Biochemist: Which surface does this 89-residue minibinder cover on our target, a bacterial DUF4177 domain-containing protein?

The target sequence is MRLCAEKIVKIGFTRSPKAIFDEVESVTAEMIRQGWYLKDSCVEDGLGYVHLFFEREVDSNNNDAIASL

The starting binder is SLPTLIAYLILLLLIDLFNIISKIGDPEITRIFYSVLNNIDDPGVSFSSLLSNIEKVIEMLLKKEKDGKRRRKLRRILKMREKVAKMNQ

Structure prediction before any mutation:
Amino acid sequence: MRLCAEKIVKIGFTRSPKAIFDEVESVTAEMIRQGWYLKDSCVEDGLGYVHLFFEREVDSNNNDAIASL
Amino acid sequence: SLPTLIAYLILLLLIDLFNIISKIGDPEITRIFYSVLNNIDDPGVSFSSLLSNIEKVIEMLLKKEKDGKRRRKLRRILKMREKVAKMNQ
């Protein structure tokens, strides 16, 4: 069974580009720690949001749900 | 402003590259990538220098990446880099 998740990081033009990337990196690292892998990323037209798309493979039982927290 | 827009476009290039760089894990590619990231807010570092290093990262990744989908993504990022470089002129 394949699970999908999406995380969004707001660009907000009062934030420095480095600060935005640091948040993207932090969000990605936390999702990887929970057993997800980053499938793809994109930024909306108009530079408003970064969208991070994650996937993981799970069995049909509860063991993988516990690992994902 | 145009310099603010270019800085955010460079950010987008870095975000698109991030996943591929992490998967390949090459120390030299990673070092160059983070040199761009760490200098993106430094007014003493030109955007031309940052964009040149981004091109270098993409070229080094294309030498190592074998997956067709990720290679196509790298070529799209390279074309975007070229467009940003034209805007910076």

Structural biologist: It covers one face of a helix, the loop leading into it and the neighboring strands. Everything I say about structures and binding comes from computed predictions, not measurements. Each candidate carries one mutation in the template, the best binder so far, and is compared with it.

Biochemist: What happens with aspartate in place of Ile40, in the binder's second helix?

Structural biologist: The starting binder has no reliable placement, so Ile40's partners are unknown. The candidate ranks worse. Its placement is also uncertain, leaving no contacts to explain why.

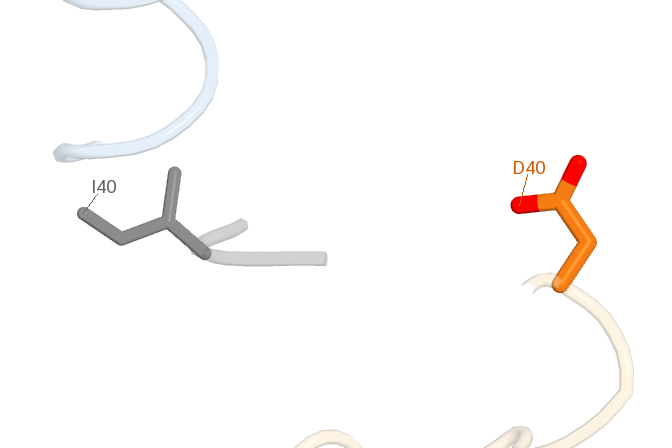
Aspartate (orange) in place of Ile40 (gray), with the old binder laid onto the new pose; target residues, blue elsewhere, are too distant to draw. Throughout, dashed lines are the polar contacts of just the one model drawn; the discussion ignores those that don't recur across predictions.

Biochemist: And serine in place of Asn19, in the first helix?

Structural biologist: Asn19's contacts are likewise unknown. Predicted affinity rises sharply, and this becomes the template. Ser19 rests against target Leu38, Asp40 and Ser41, with backbone and side-chain hydrogen bonds to Ser41. A small hydroxyl side chain probably lets the helix settle close to that strand.

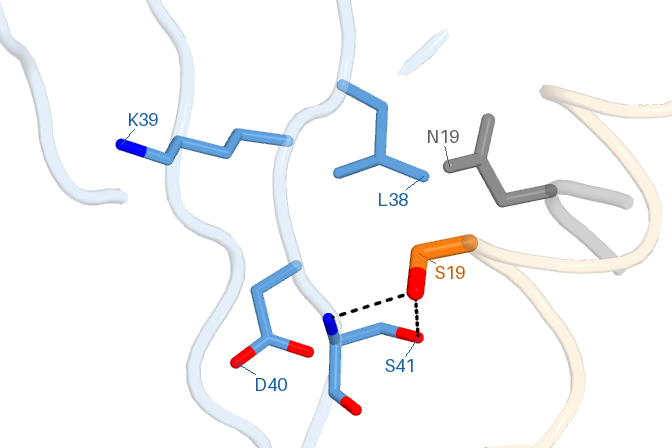
Serine in place of Asn19, beside target Leu38, Asp40 and Ser41.

Biochemist: What about tyrosine in place of Phe33?

Structural biologist: Phe33, in the second helix, touches target Phe21. The ranking hardly moves, so the template stays. Tyrosine keeps that contact, suggesting either ring serves, although binder Leu14 loses target Phe21 and binder Ile40 loses target Lys18.

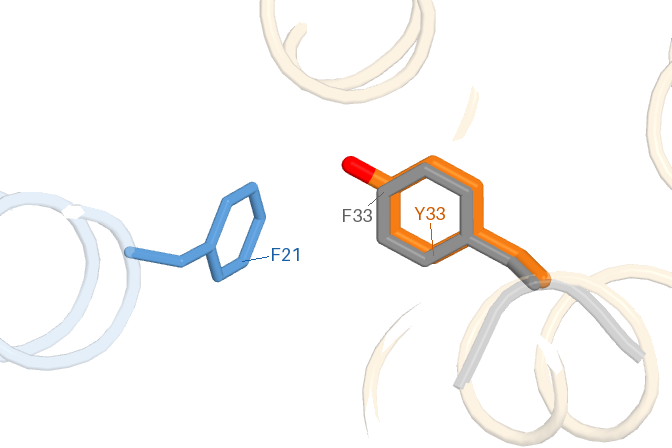
Tyrosine in place of Phe33, beside target Phe21.

Biochemist: How does arginine in place of Phe18 fare?

Structural biologist: From the first helix, Phe18 nestles among target Phe21, Val24, Thr28 and Leu38. This candidate ranks far worse. The binder can no longer be placed reliably, probably because this largely nonpolar patch accommodates a charge poorly.

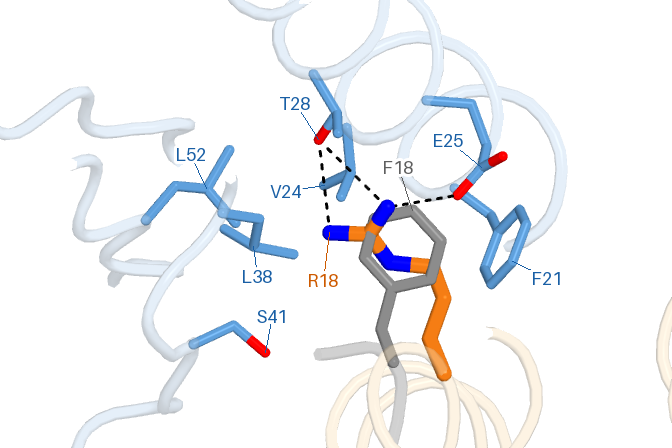
Arginine in place of Phe18, with target Phe21, Val24, Thr28 and Leu38.

Biochemist: And phenylalanine in place of Leu14, one turn earlier?

Structural biologist: Leu14 leans on target Phe21. The predicted effect is negative. The new ring meets the same residue, so the contacts don't explain the decline.

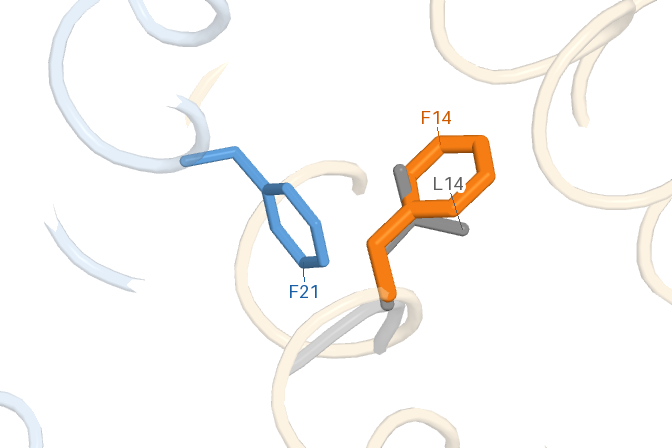
Phenylalanine in place of Leu14, beside target Phe21.

Biochemist: What does phenylalanine in place of Leu37 do?

Structural biologist: Leu37 meets target Phe21 from the second helix. Predicted affinity falls steeply. The ring reaches target Lys18, Phe21 and Asp22, but binder Asp41 loses its hydrogen bonds to target Ser16 and the Lys18 backbone. The added bulk may push those polar partners apart.

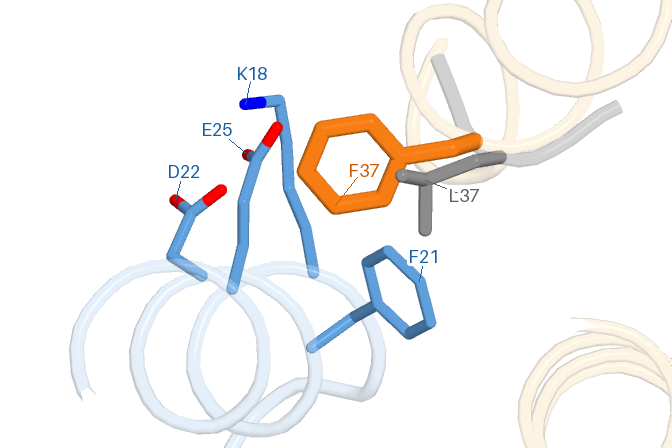
Phenylalanine in place of Leu37, near target Lys18, Phe21 and Asp22.

Biochemist: And phenylalanine in place of Leu11, in the first helix?

Structural biologist: Leu11 fits against target Pro17, Ile20 and Phe21. The mutation is computed to be unfavorable. Phenylalanine keeps those partners and adds target Ile11, but among other shifts, binder Tyr8 loses target Pro17 and its hydrogen bond to the target's Arg15 backbone. The ring seems to crowd that tyrosine.

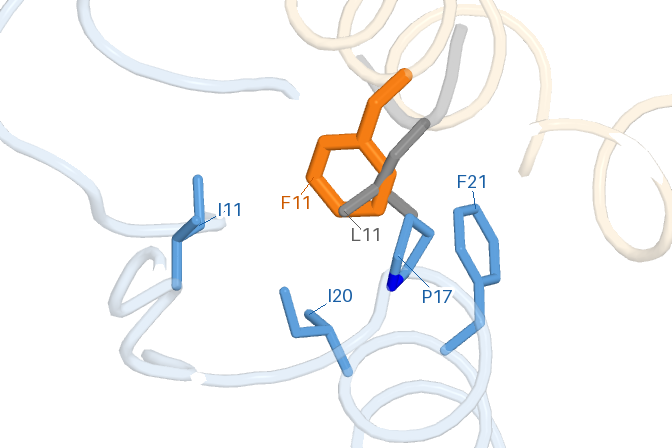
Phenylalanine in place of Leu11, among target Ile11, Pro17, Ile20 and Phe21.

Biochemist: What about leucine in place of Lys73, in the fourth helix?

Structural biologist: Lys73 forms a salt bridge with target Asp40 and a hydrogen bond to the target's Ser41 backbone. Predicted affinity decreases greatly. Leucine finds no lasting partner, presumably because its side chain offers neither a charge nor a hydrogen-bond donor.

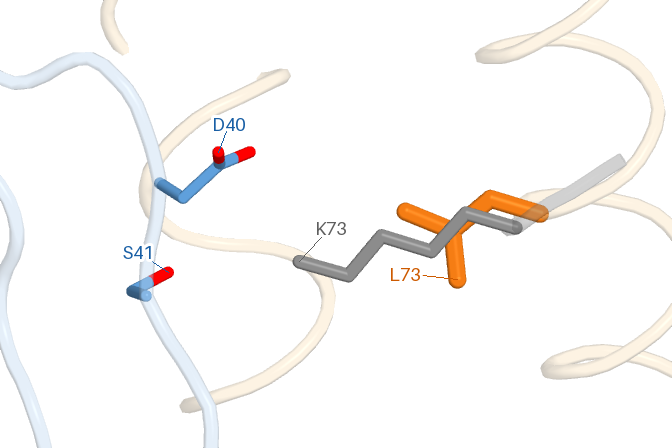
Leucine in place of Lys73, with target Asp40 and Ser41.

Biochemist: And isoleucine in place of Leu37?

Structural biologist: Leu37's partner is still target Phe21. The predicted effect is neutral, and leucine stays. Isoleucine holds the same contact, as might be expected from its similar size and hydrophobicity.

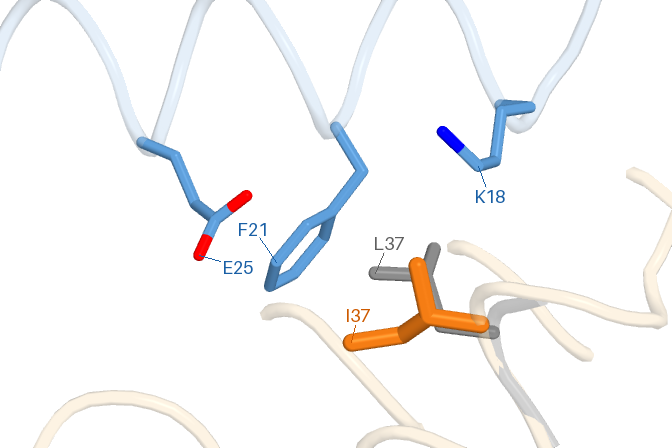
Isoleucine in place of Leu37, near target Lys18, Phe21 and Glu25.

Biochemist: How about glutamate in place of Asp41?

Structural biologist: This binder loop residue hydrogen-bonds to target Ser16 and the Lys18 backbone. The candidate ranks about level and isn't kept. Glutamate preserves both bonds and touches target Pro17, while binder Leu14 and Ile40 each lose a contact. Either carboxylate probably suits the start of the target helix, where backbone amides need partners.

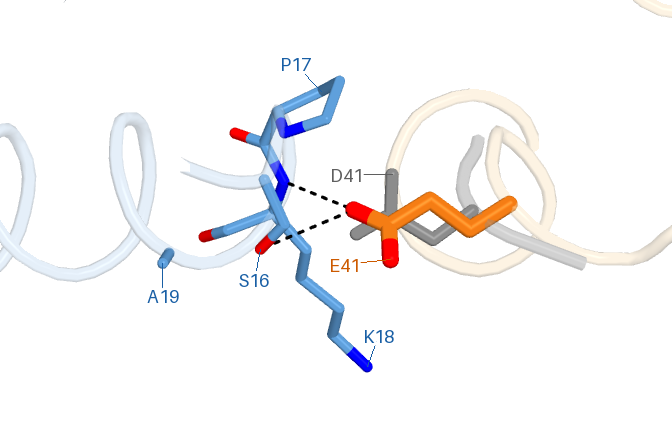
Glutamate in place of Asp41, beside target Ser16, Pro17 and Lys18.

Biochemist: What comes of arginine in place of Ser22, in the first helix?

Structural biologist: Ser22 only grazes target Leu38. Predicted affinity increases, and Arg22 joins Ser19 in the template. Arginine lies against target Thr28, while binder Phe18 gains target Glu25 and binder Asp41 adds packing against target Lys18. Its reach is the likely advantage, since no salt bridge appears.

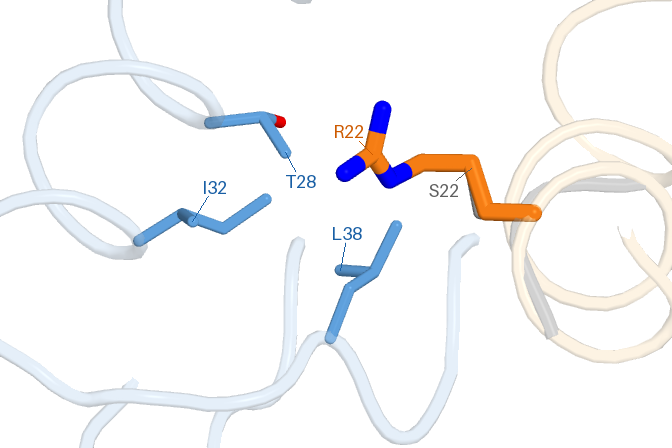
Arginine in place of Ser22, near target Thr28, Ile32 and Leu38.

Biochemist: And tryptophan in place of Leu11?

Structural biologist: Leu11 still contacts target Pro17, Ile20 and Phe21. The predicted effect is strongly negative. Tryptophan trades target Phe21 for Ile11 and hydrogen-bonds to the Pro17 backbone. Meanwhile, binder Tyr8 loses its packing against target Phe13 and its bonds to the Phe13 and Arg15 backbones. As with phenylalanine, bulk here apparently dislodges the tyrosine from the target loop.

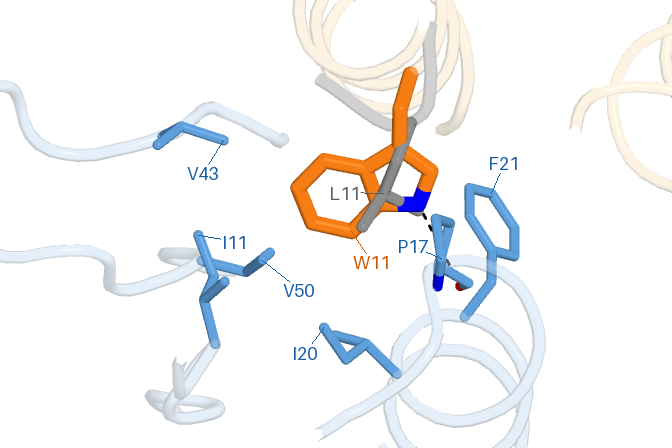
Tryptophan in place of Leu11, among target Ile11, Pro17, Ile20 and Phe21.

Biochemist: What about valine in place of Leu37?

Structural biologist: In this template, Leu37 touches target Lys18 and Phe21. Predicted affinity is essentially unchanged, so leucine remains. Valine reaches both, suggesting that a modest aliphatic side chain is enough.

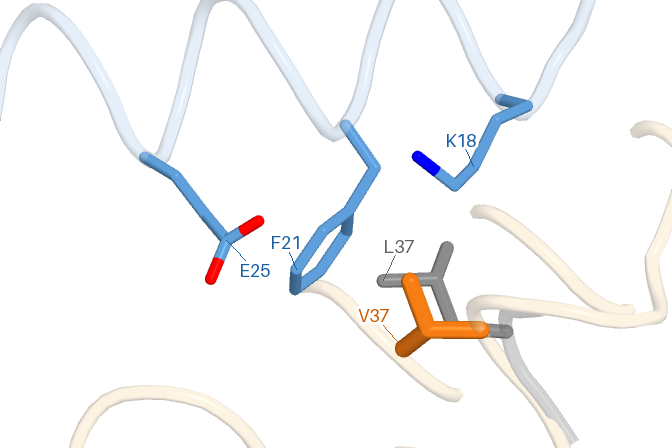
Valine in place of Leu37, near target Lys18, Phe21 and Glu25.

Biochemist: And next door, valine in place of Asn38?

Structural biologist: Asn38 just brushes target Lys18. The mutation is computed to be neutral and isn't adopted. Valine makes no persistent contact, and binder Asp41 stops packing against that lysine. The position seems peripheral.

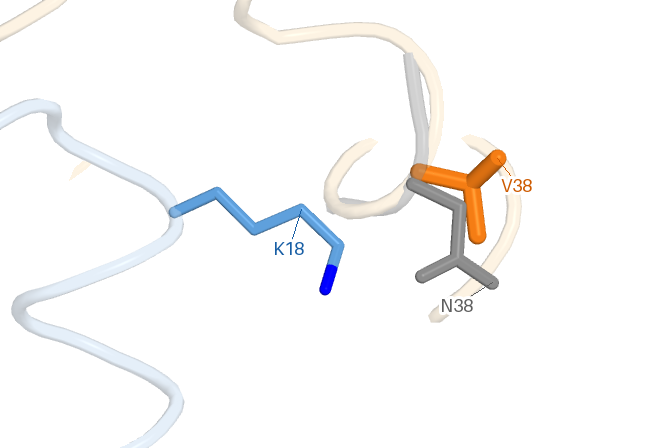
Valine in place of Asn38, with target Lys18.

Biochemist: How does valine in place of Ser19 compare?

Structural biologist: Ser19 sits against target Leu38, Asp40 and Ser41, hydrogen-bonding to the last. The candidate ranks much worse. Valine keeps the first two partners but none of those bonds. Among other changes, binder Ile15 loses target Cys42, and binder Asp16 loses its bond to the target's Val43 backbone. A branched side chain without a hydroxyl probably loosens the fit along this strand.

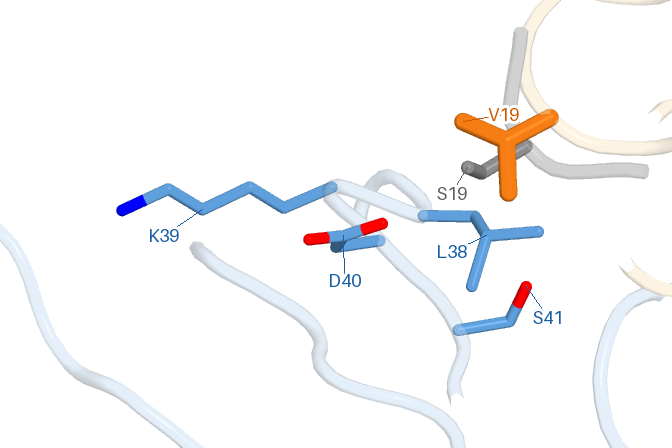
Valine in place of Ser19, beside target Leu38, Asp40 and Ser41.

Biochemist: And glutamine in place of Ile40?

Structural biologist: Ile40 now rests on target Pro17 and Lys18. Predicted affinity falls. Glutamine retains only the proline, and binder Asp41 loses its hold on target Ser16 and Lys18. Isoleucine's nonpolar packing may help position the neighboring aspartate.

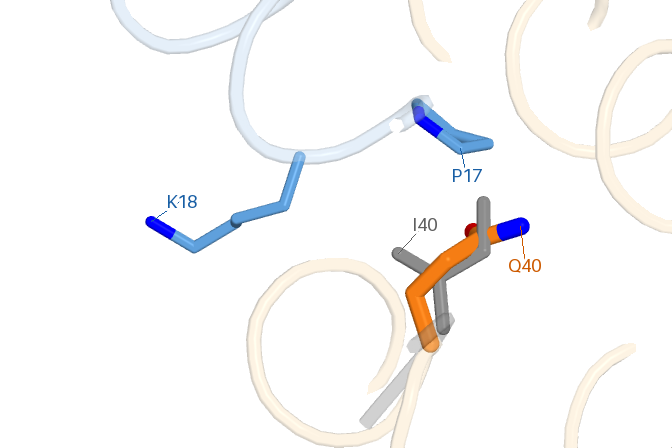
Glutamine in place of Ile40, near target Pro17 and Lys18.

Biochemist: What does valine in place of Lys73 do?

Structural biologist: Lys73 still pairs with target Asp40 and the Ser41 backbone. This is computed to be unfavorable. Valine has no stable contact, and binder Phe18 and Asp41 each lose some packing. As with leucine, the missing amino group is the likely cost.

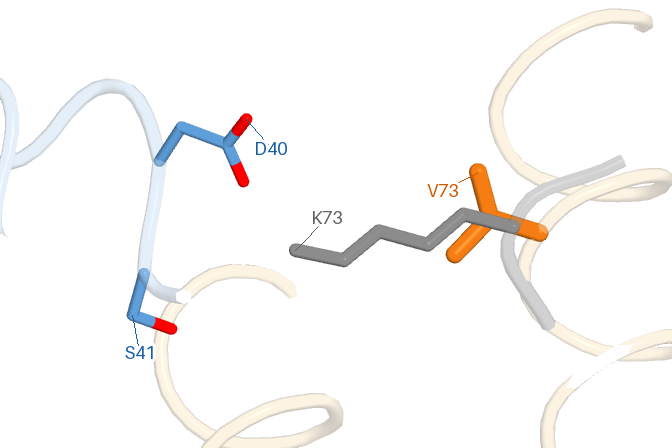
Valine in place of Lys73, with target Asp40 and Ser41.

Biochemist: And alanine in place of Leu12, in the first helix?

Structural biologist: Leu12 touches target Val43. The candidate ranks better and becomes the template. Alanine keeps that contact, while binder Tyr8, Leu9 and Ile15 gain packing against target Ile20, Leu47 and Ser41, respectively. The smaller side chain may let the helix sit closer, although binder Tyr8 loses its hydrogen bond to target Phe13, and binder Ser19 gives up its packing and one bond with target Ser41.

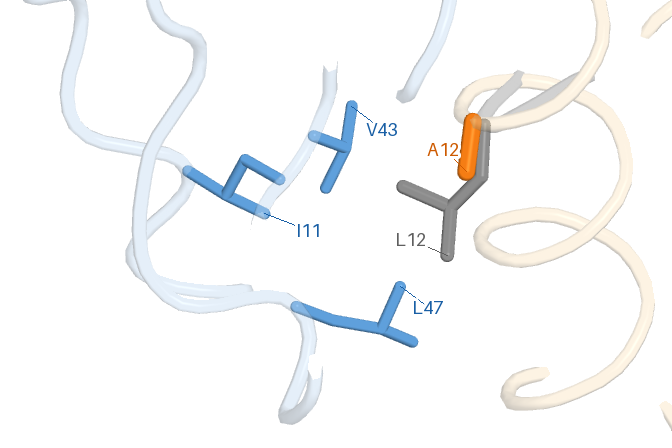
Alanine in place of Leu12, near target Ile11, Val43 and Leu47.

Biochemist: Which binder is best overall?

Structural biologist: The one combining Ala12, Ser19 and Arg22, which ranks far better than the start and has a confidently predicted interface.

Its sequence is SLPTLIAYLILALLIDLFSIIRKIGDPEITRIFYSVLNNIDDPGVSFSSLLSNIEKVIEMLLKKEKDGKRRRKLRRILKMREKVAKMNQ

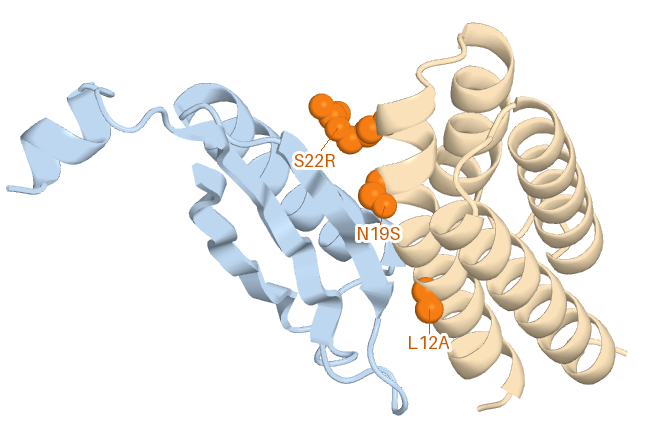
The final complex, with the target pale blue, the binder pale orange and side chains that differ from the start as orange spheres.

Biochemist: So what does this target want from a binder?

Structural biologist: The predictions favor a nonpolar center around target Phe21. On the binder, that means Phe18, leucines at 11 and 14, phenylalanine or tyrosine at 33, and leucine, isoleucine or valine at 37, with Ile40 nearby.

Facing the target's strands, they favor small side chains at binder positions 12 and 19, alanine and a hydrogen-bonding serine, plus binder Lys73 opposite target Asp40. At the edges, they favor binder Arg22 reaching target Thr28 and an acidic residue at binder position 41 near target Ser16. Binder Tyr8, Ile15, Asp16 and Tyr34 also make modelled contacts, though no mutation tests them directly.

They disfavor aromatic rings at binder positions 11, 14 and 37, arginine at 18, asparagine or valine at 19, polar residues at 40 and aliphatic ones at 73. A larger side chain can add contacts of its own and still lower predicted affinity, apparently by costing its neighbors their hydrogen bonds.